# Side-chain swaps in a nanobody against PTS sugar transporter subunit IIB

The target was PTS sugar transporter subunit IIB from Actinomycetota.

Target sequence: MKIIAVCGMGIGTSVLLKMNAEKVLETLGVSAEVQAADISKAKVDGPSADIILTTPELVYQLEKMPGKIVAIDHVFDLVEIREKLSAALS

Starting nanobody, numbered sequentially along the chain: DVQLVESGGGLVQAGGSLGLSCAASGTTFKGNFVGWYRQAPGKQREMVATSLDEGTIFYADSAKGRFTISRDNAKNTVYLQMNSLKPEDTAVYYCNYIEVFPDYTGKEYWGQGTQVTVSS

The two are predicted to dock like this:
């Protein structure tokens, strides 16, 4: 399973979103590869991803991707990330 | 060898103020996340405030208007000024540092924590 994490506020916040998603996946017992990306890289690599984990302002740029698009409002909120990732995985 | 050293914790009366600092060695804060988390007994550790740079700052709702994060990149030090303290702010406060690399990876470091106790 491949997940792409992309945030509109730059590479640093995309890396943060990736790391928080990895923490959540560990608590769920799910094995997945999570890759952080900027929007340009997400558009190139997105077709190979099962889930695109992003923020609301980027959704419209990614909505044509074949995988599930999951919008995270608060990238530091592990509860939100857990709830939305669990729903996407079920 | 990255090390984070917190200081400034202690006992303070409700309504009071307390300043925390965290000094880093073996790295530089520039271009990286540095901030504060806290953990109260029986609760999960939560973000209080974090900074990517002087203009990119995040606060938890519980901290907004009362707490101010600042950083001094020359001293590799991050500060948390806590005002209008309440008993529910009682927790161990941890310095958190996330080093971000150009290859889209990160490495996370934690301090040992400093106890903040707010008495009524």
């Amino acid at each position: 399973m491949k997940i792409i994490a992309v945030c509109g506020m730059g590479i640093g916040t995309s890396v943060l979103l990736k790391m928080n998603a990895e923490k959540v996946l560990e608590t769920l017992g799910v094995s997945a590869e999570v890759q952080a990306a900027d929007i340009s890289k997400a558009k190139v690599d997105g077709p190979s991803a099962d889930i695109i984990l992003t923020t609301p302002e980027l959704v419209y740029q990614l909505e044509k991707m074949p995988g599930k698009i999951v919008a995270i409002d608060h990238v530091f909120d592990l509860v939100e990330i857990r709830e939305k990732l669990s729903a996407a995985l079920s | 060898d990255v090390q984070l050293v917190e200081s400034g914790g202690g006992l303070v009366q409700a309504g009071g103020s307390l300043g925390l600092s965290c000094a880093a060695s073996g790295t530089t804060f520039k271009g990286n996340f540095v901030g504060w988390y806290r953990q109260a007994p029986g609760k999960q550790r939560e973000m209080v405030a974090t900074s990517l740079d002087e203009g990119t700052i995040f606060y938890a709702d519980s901290a907004k208007g009362r707490f101010t994060i600042s950083r001094d990149n020359a001293k590799n030090t991050v500060y948390l000024q806590m005002n209008s303290l309440k008993p529910e702010d009682t927790a161990v406060y941890y310095c958190n540092y996330i080093e971000v690399f150009p290859d889209y990876t990160g490495k996370e470091y934690w301090g040992q924590g400093t106890q903040v106790t707010v008495s009524s």

Every structure and every effect on binding described here is a computational prediction, not a measurement.

## CDR2 position 58 and the CDR3 loop

The first design, p.Phe58Trp, was predicted to boost binding over the starting nanobody. In CDR2, Phe58 had rested against Met9 and Phe76, both in loops of the target. Trp58 kept those partners and also reached Thr13 on a target helix. The larger indole ring probably covered more of this mostly nonpolar patch. This design became the reference, the best so far, against which subsequent swaps were made and judged.

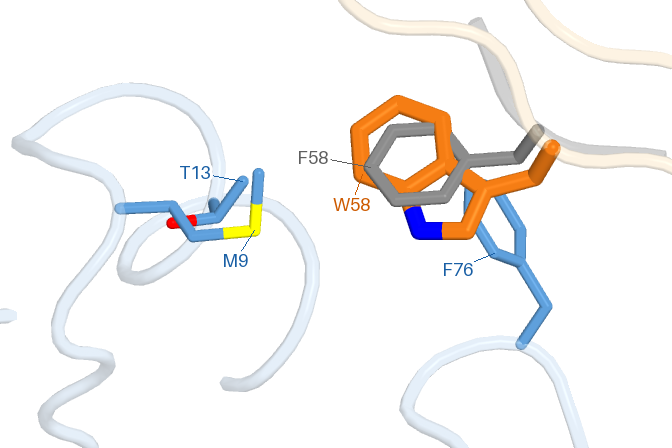
The p.Phe58Trp swap beside target Met9, Thr13 and Phe76, with the old side chain in gray, the new one in orange and target residues in blue. The close-ups each come from a single predicted structure, whose polar contacts are dashed; the text goes by what most predictions agree on, which may be fewer bonds.

With p.Phe101Tyr/p.Pro102Gly in CDR3, predicted binding diminished sharply. Both original residues had only grazed target Ile11, and the altered nanobody could not be placed on the target with confidence. Such light contacts hardly explained the loss. Trading rigid proline for flexible glycine may have loosened the loop, but this design could not separate the two swaps.

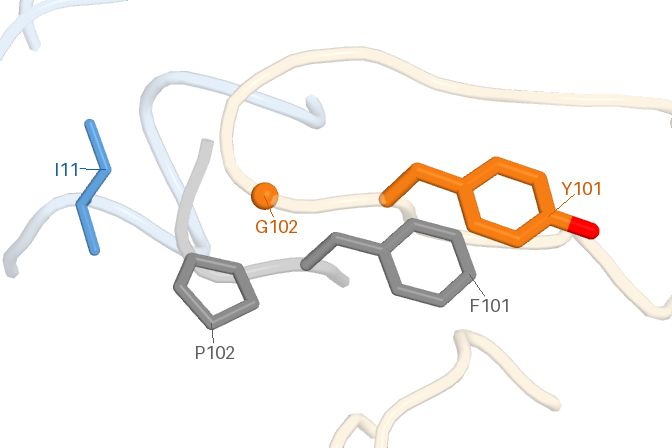
Nanobody swaps p.Phe101Tyr/p.Pro102Gly, shown with target Ile11.

## The surface around target Gly12, Leu16 and Phe76

The pair p.Phe33Leu/p.Gly106Ser was predicted to diminish binding. Phe33, in CDR1, had lain against target Gly12, Thr13, Leu16 and Phe76, whereas Leu33 only brushed Gly12 and Leu16. In CDR3, Ser106 stayed as marginal to target Val15 and Met19 as the glycine had been.

Elsewhere, the nanobody's Trp58 left target Met9 for Leu16 and Val75, its Val100 picked up Ile11, and its Glu108 lost a salt bridge to Lys23. Glycine in a helix leaves backbone exposed for a flat ring to cover, so losing the ring over target Gly12 was a plausible cause, though the serine may have contributed.

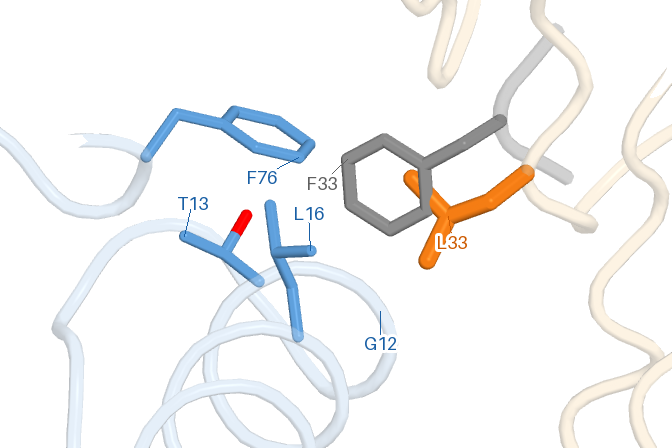
The p.Phe33Leu swap with target Gly12, Thr13, Leu16 and Phe76.

A large drop in binding was predicted for p.Thr50Arg/p.Phe101Leu. Thr50 in CDR2 had sat against target Phe76, while the nanobody's Phe101 had been at the fringe of target Ile11. No reliable arrangement of the complex emerged. A long, charged arginine seemed the likelier problem beside a hydrophobic ring, although either swap could have been involved.

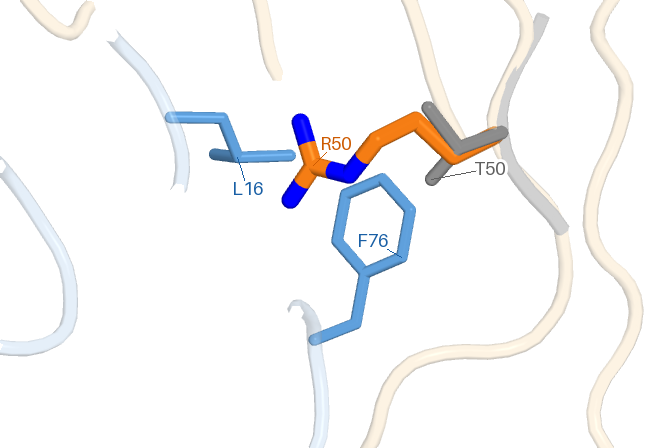
The p.Thr50Arg swap with target Leu16 and Phe76.

On its own, p.Trp58Tyr diminished predicted binding. Tyr58 retained target Phe76 but gave up Met9 and Thr13. Aromatic character alone was apparently not enough here: a single ring with a hydroxyl did not cover the same surface as the fused rings of tryptophan. The reference kept Trp58.

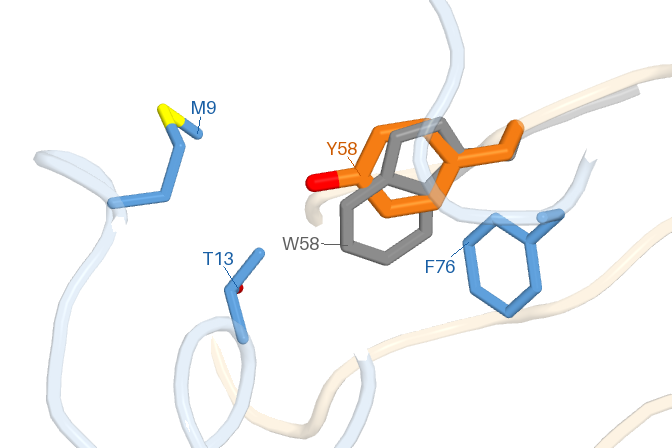
The p.Trp58Tyr swap with target Met9, Thr13 and Phe76.

For p.Phe33Pro/p.Tyr104Asp, the prediction was greatly diminished binding. Pro33 held on to target Gly12 alone, losing Thr13, Leu16 and Phe76. In CDR3, Tyr104 had covered target Ile11, Ala36 and Ala37; Asp104 kept Ile11 and formed a salt bridge with target Lys41.

The nanobody's Leu52 now met target Met9 and Thr13, and its Thr56 met Met9, but its Trp58 lost Thr13 and its Val100 lost Gly12. The new salt bridge and CDR2 contacts apparently could not repay the removal of two aromatic rings. How the cost divided between the swaps was unknown.

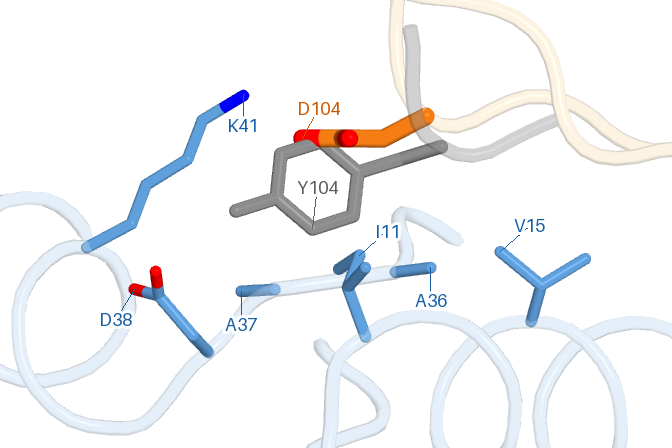
The p.Tyr104Asp swap with target Ile11, Val15, Ala36, Ala37, Asp38 and Lys41.

The swap p.Phe33Tyr was also predicted to diminish binding. Tyr33 still touched target Leu16 and Phe76 but no longer Gly12 or Thr13, and the nanobody sat differently on the target. Since the only chemical difference was a hydroxyl, the ring's original site probably offered that group too little room or no suitable hydrogen-bond partner.

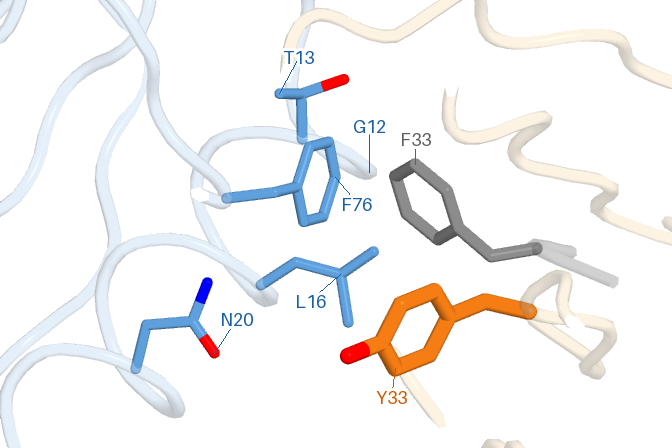
The p.Phe33Tyr swap with target Gly12, Thr13, Leu16, Asn20 and Phe76.

Taken alone, p.Thr50Arg greatly diminished predicted binding. Threonine's contact with target Phe76 disappeared, and Arg50 merely skimmed target Leu16. Arginine was therefore enough to cause a large predicted loss without the earlier swap at nanobody position 101. Its length and charge probably both suited this nonpolar spot poorly.

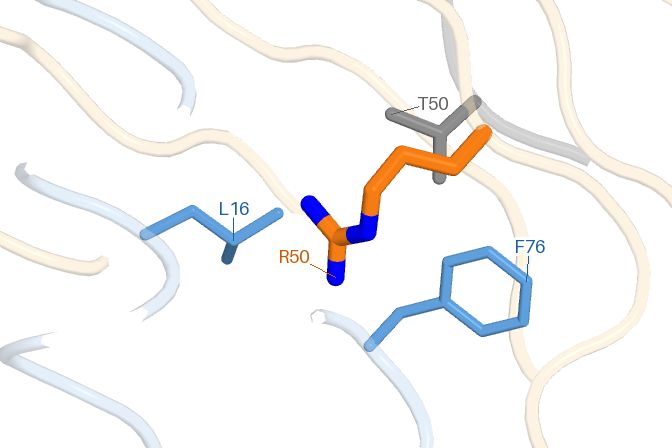
The p.Thr50Arg swap, shown with target Leu16 and Phe76.

## CDR3 along the target helix

The CDR3 pair p.Tyr104Trp/p.Gly106Tyr was predicted to boost binding. Trp104 kept tyrosine's contacts with target Ile11, Ala36 and Ala37 and added Val15 and Asp38, bridging the helix and the neighbouring strand and loop. Gly106 had hardly reached target Val15 and Met19. Tyr106 lay along Val15, Lys18, Met19 and Glu22, and hydrogen-bonded to Glu22.

The nanobody's Glu108 also gained contact with target Met19, while its Trp58 lost Met9. Tyrosine seemed well matched to this stretch of helix, offering a ring for the nonpolar side chains and a hydroxyl for the carboxylate. Neither swap could be credited separately, and both joined Trp58 in the new reference.

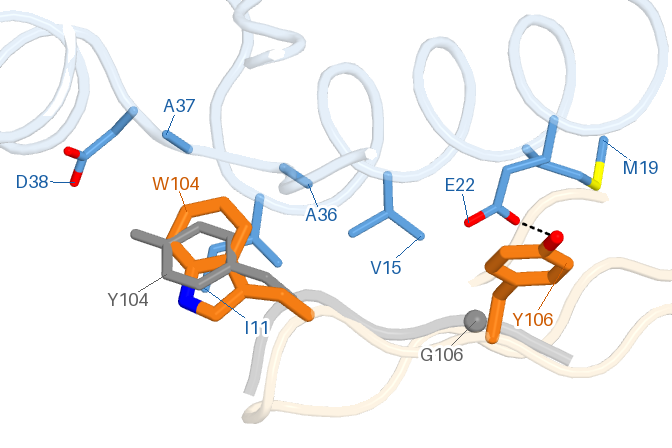
The swaps p.Tyr104Trp/p.Gly106Tyr with target Ile11, Val15, Met19, Glu22, Ala36, Ala37 and Asp38.

Predicted binding fell steeply with p.Trp104Phe/p.Tyr106Val. Phe104 stayed on target Ile11 and Val15 but lost Ala36, Ala37 and Asp38. Val106 reached only target Met19, and the hydrogen bond to Glu22 was gone. The nanobody's Trp58 regained target Met9, but its Phe33 lost Thr13 and its Val100 lost Gly12. Both replacements were hydrophobic, which suggested that reach, and perhaps hydrogen bonding, mattered beyond simple greasiness.

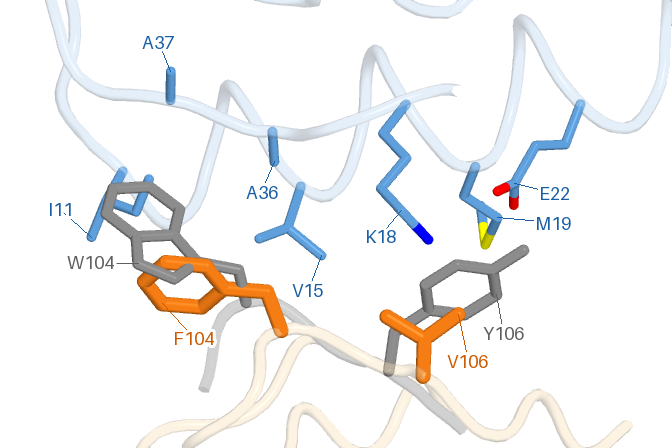
The swaps p.Trp104Phe/p.Tyr106Val with target Ile11, Val15, Lys18, Met19, Glu22, Ala36 and Ala37.

## CDR1 and the edges of the interface

The single swap p.Phe33Arg was predicted to diminish binding severely. In this reference, Phe33 covered target Gly12, Thr13 and Leu16. Arg33 touched Leu16 and Phe76 instead, leaving the first two behind. Although the nanobody's Ile98 gained target Leu16, its Trp58 lost Thr13, its Tyr106 lost Lys18 and its Glu108 lost Met19. With changes spread across all three CDRs, Phe33 seemed to help seat the whole nanobody, a job that a flexible, charged side chain would do poorly.

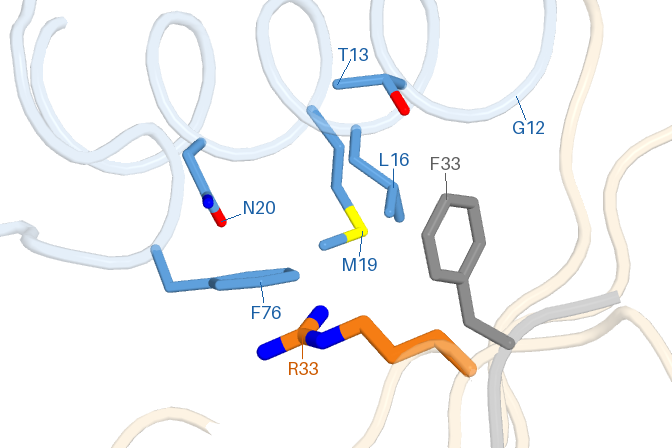
The p.Phe33Arg swap with target Gly12, Thr13, Leu16, Met19, Asn20 and Phe76.

Binding was predicted to stay about the same with p.Thr56Glu/p.Pro102Ile. In CDR2, Glu56 only grazed target Met9, as threonine had, and neither proline nor isoleucine at nanobody position 102 made a lasting target contact. The nanobody's Phe33 picked up target Phe76 without evident benefit. Both swapped positions appeared peripheral, and proline itself was not essential at 102. The reference was unchanged.

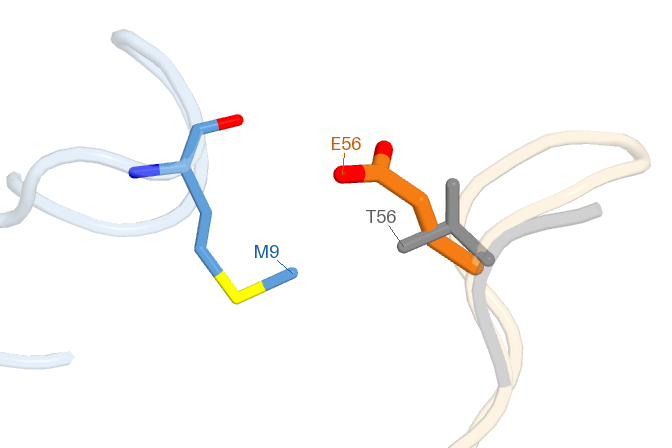
The p.Thr56Glu swap beside target Met9.

The design carrying p.Tyr106Arg had greatly diminished predicted binding. Tyr106 had contacted target Val15, Lys18, Met19 and Glu22, and with arginine there was no dependable model of the complex. Arginine could in principle pair with Glu22, but it would also bring positive charge near Lys18 and a nonpolar patch. Earlier designs had docked with just glycine here, so arginine may have been actively disruptive, though there were no contacts to confirm this.

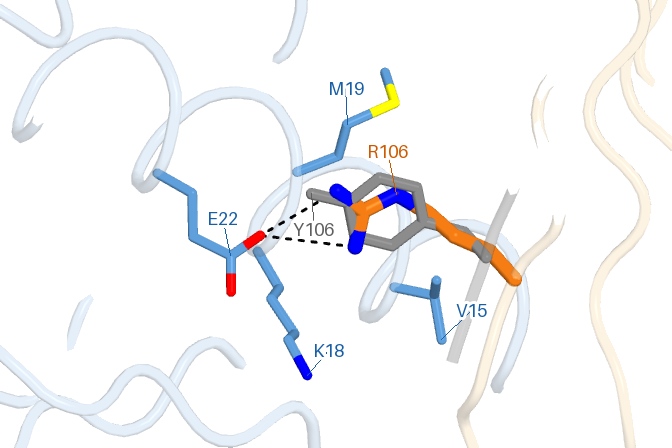
The p.Tyr106Arg swap with target Val15, Lys18, Met19 and Glu22.

Combining p.Thr56Glu/p.Phe101Tyr left predicted binding essentially unchanged, and neither swap was kept. Glu56 remained at the margin of target Met9, Tyr101 brushed target Ile11 as phenylalanine had, and the nanobody's Phe33 again gained target Phe76. The tolerance of Tyr101 pointed toward Gly102 as the trouble in p.Phe101Tyr/p.Pro102Gly, although that pair had been made on a different reference.

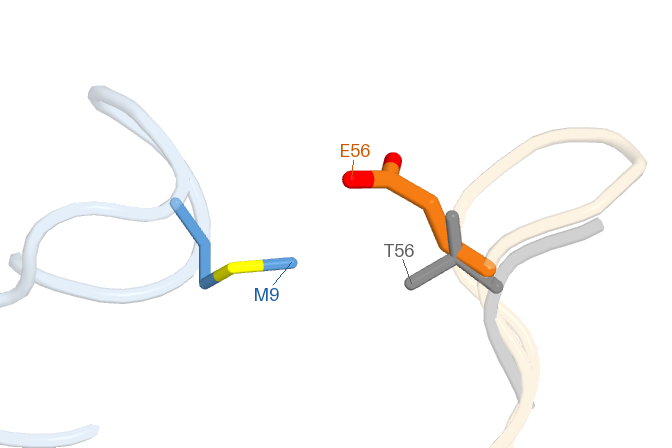
The p.Thr56Glu swap, shown with target Met9.

## The contacts around target Phe76 and Val15

A large loss of binding was predicted for p.Trp58Asn/p.Trp104Tyr. Asn58 kept target Phe76 but lost Thr13. Tyr104 preserved the contacts with target Ile11, Val15, Ala36 and Ala37, and exchanged packing against Asp38 for a hydrogen bond to its backbone. Because tyrosine retained so much, the small, polar asparagine was the more likely source of the loss, but the two effects were not separated.

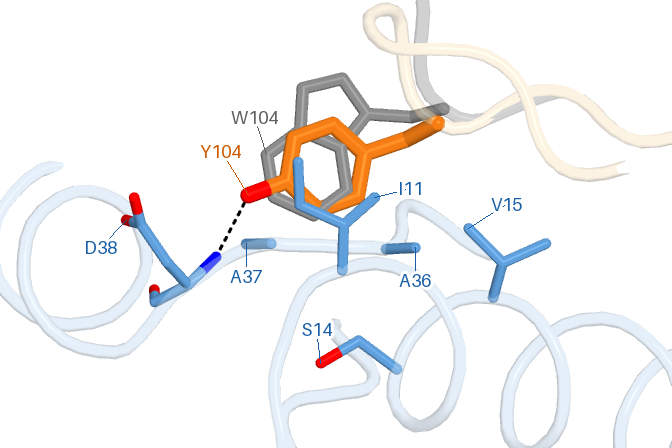
The p.Trp104Tyr swap with target Ile11, Ser14, Val15, Ala36, Ala37 and Asp38.

The pair p.Thr50Leu/p.Thr105Phe diminished predicted binding. Leu50 lost threonine's contact with target Phe76 and only skimmed Leu16. In CDR3, Thr105 had lightly touched target Val15, and the much larger Phe105 managed only glancing contact with Val15 and Lys18. The nanobody's Val100 also lost target Gly12. Extra hydrophobic bulk bought no firm packing at either position, and leucine may have been too large for the space beside target Phe76.

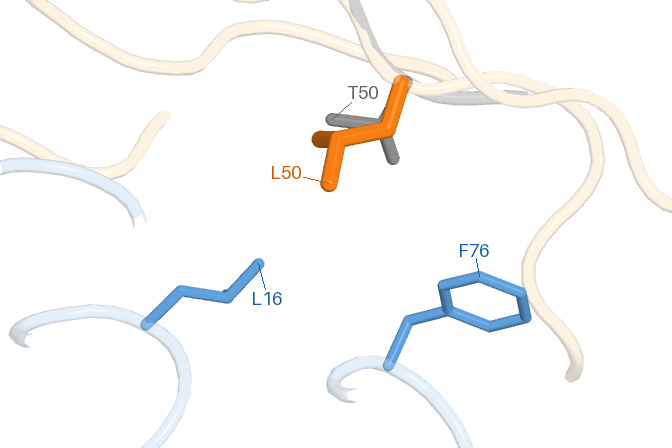
The p.Thr50Leu swap with target Leu16 and Phe76.

With p.Thr50Ile alone, binding was again predicted to diminish. Ile50 met target Phe76 just as threonine had, so the contacts did not explain the result. Isoleucine keeps threonine's branching but replaces its hydroxyl with an ethyl group. Together with the arginine and leucine designs, this suggested that the position had little spare room, favored a hydroxyl, or both.

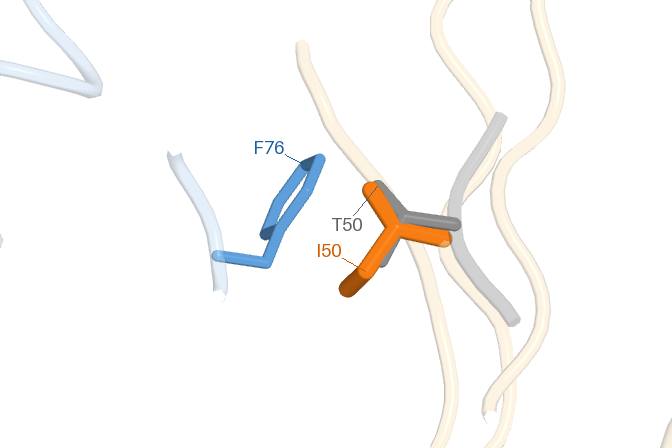
The p.Thr50Ile swap beside target Phe76.

The reversion p.Trp58Phe was predicted to diminish binding. Phe58 held target Phe76 but not Thr13. Tryptophan thus kept its advantage in a reference where it no longer contacted target Met9. Phenylalanine, tyrosine and asparagine had all failed to reach target Thr13, so spanning from Phe76 to the helix was probably what the indole contributed.

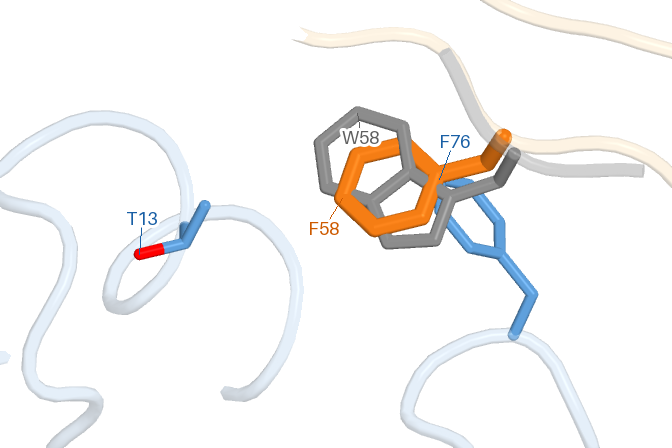
The p.Trp58Phe swap with target Thr13 and Phe76.

The design with p.Lys30Pro/p.Thr50Ser was predicted to boost binding. Position 30 in CDR1 had no sustained target contact as either lysine or proline. Ser50 stayed against target Phe76, and the nanobody's Phe33 gained contact with that same ring, though this had also happened in designs with unchanged predicted binding.

The contacts therefore left the gain largely unexplained. Serine keeps the hydroxyl while dropping a methyl group, which fitted the idea of a tight site, and proline may have steadied CDR1. Either could have been responsible, and both were carried forward.

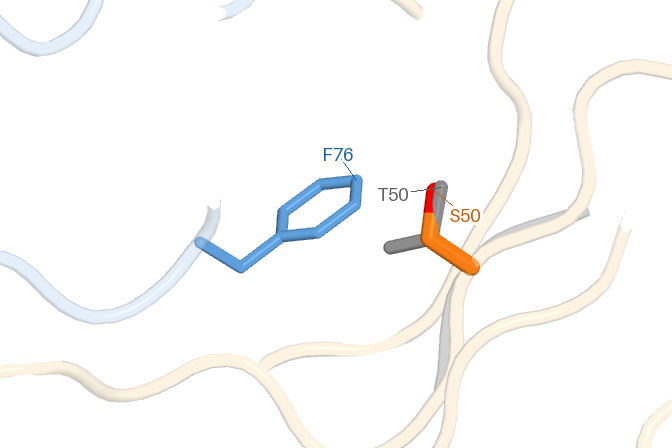
The p.Thr50Ser swap beside target Phe76.

## What this target wants from a binder

The best design overall carried p.Lys30Pro/p.Thr50Ser/p.Phe58Trp/p.Tyr104Trp/p.Gly106Tyr. It was predicted to bind far better than the starting nanobody, and its interface was modelled with confidence.

Its sequence: DVQLVESGGGLVQAGGSLGLSCAASGTTFPGNFVGWYRQAPGKQREMVASSLDEGTIWYADSAKGRFTISRDNAKNTVYLQMNSLKPEDTAVYYCNYIEVFPDWTYKEYWGQGTQVTVSS

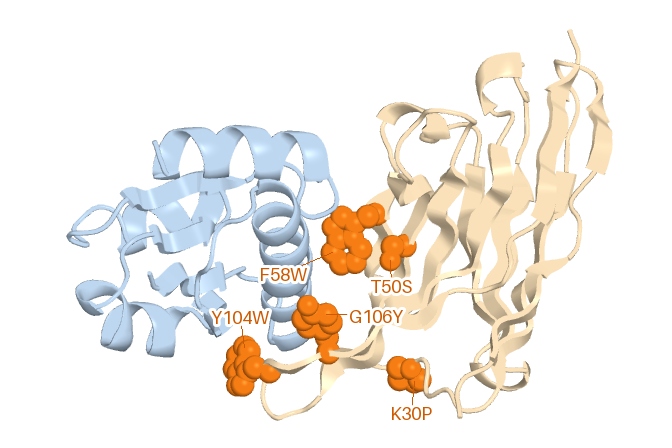
The whole final complex, with the target in pale blue, the nanobody in pale orange and side chains that differ from the start as orange spheres.

The predictions favored broad aromatic coverage of the target's helical surface from Ile11 to Lys23 and the regions flanking it. On one side, they favored nanobody Phe33 over target Gly12, Thr13, Leu16 and Phe76, with Trp58 spanning Thr13 and Phe76. Nanobody position 50, also against Phe76, did best with a small hydroxyl-bearing side chain, threonine or serine.

On the other side, they favored a large aromatic at nanobody position 104, covering target Ile11, Val15 and Ala36 to Asp38. Tryptophan was in the best design, though its advantage over tyrosine was never isolated. At 106 they favored tyrosine, lying along the helix and hydrogen-bonding to target Glu22. The nanobody's framework Met47 against target Phe76, Ile98 against Met19, Val100 against Gly12 and Val15, and Glu108 paired with Lys23 completed the interface, but these were never swapped.

Nanobody positions 56, 101 and 102 tolerated some changes without predicted gain, although glycine at 102 remained suspect. The predictions argued against arginine at 33, 50 or 106, against even an added hydroxyl on Phe33, against larger side chains at 50, and against smaller ones in place of Trp58 or the Trp104 and Tyr106 pair.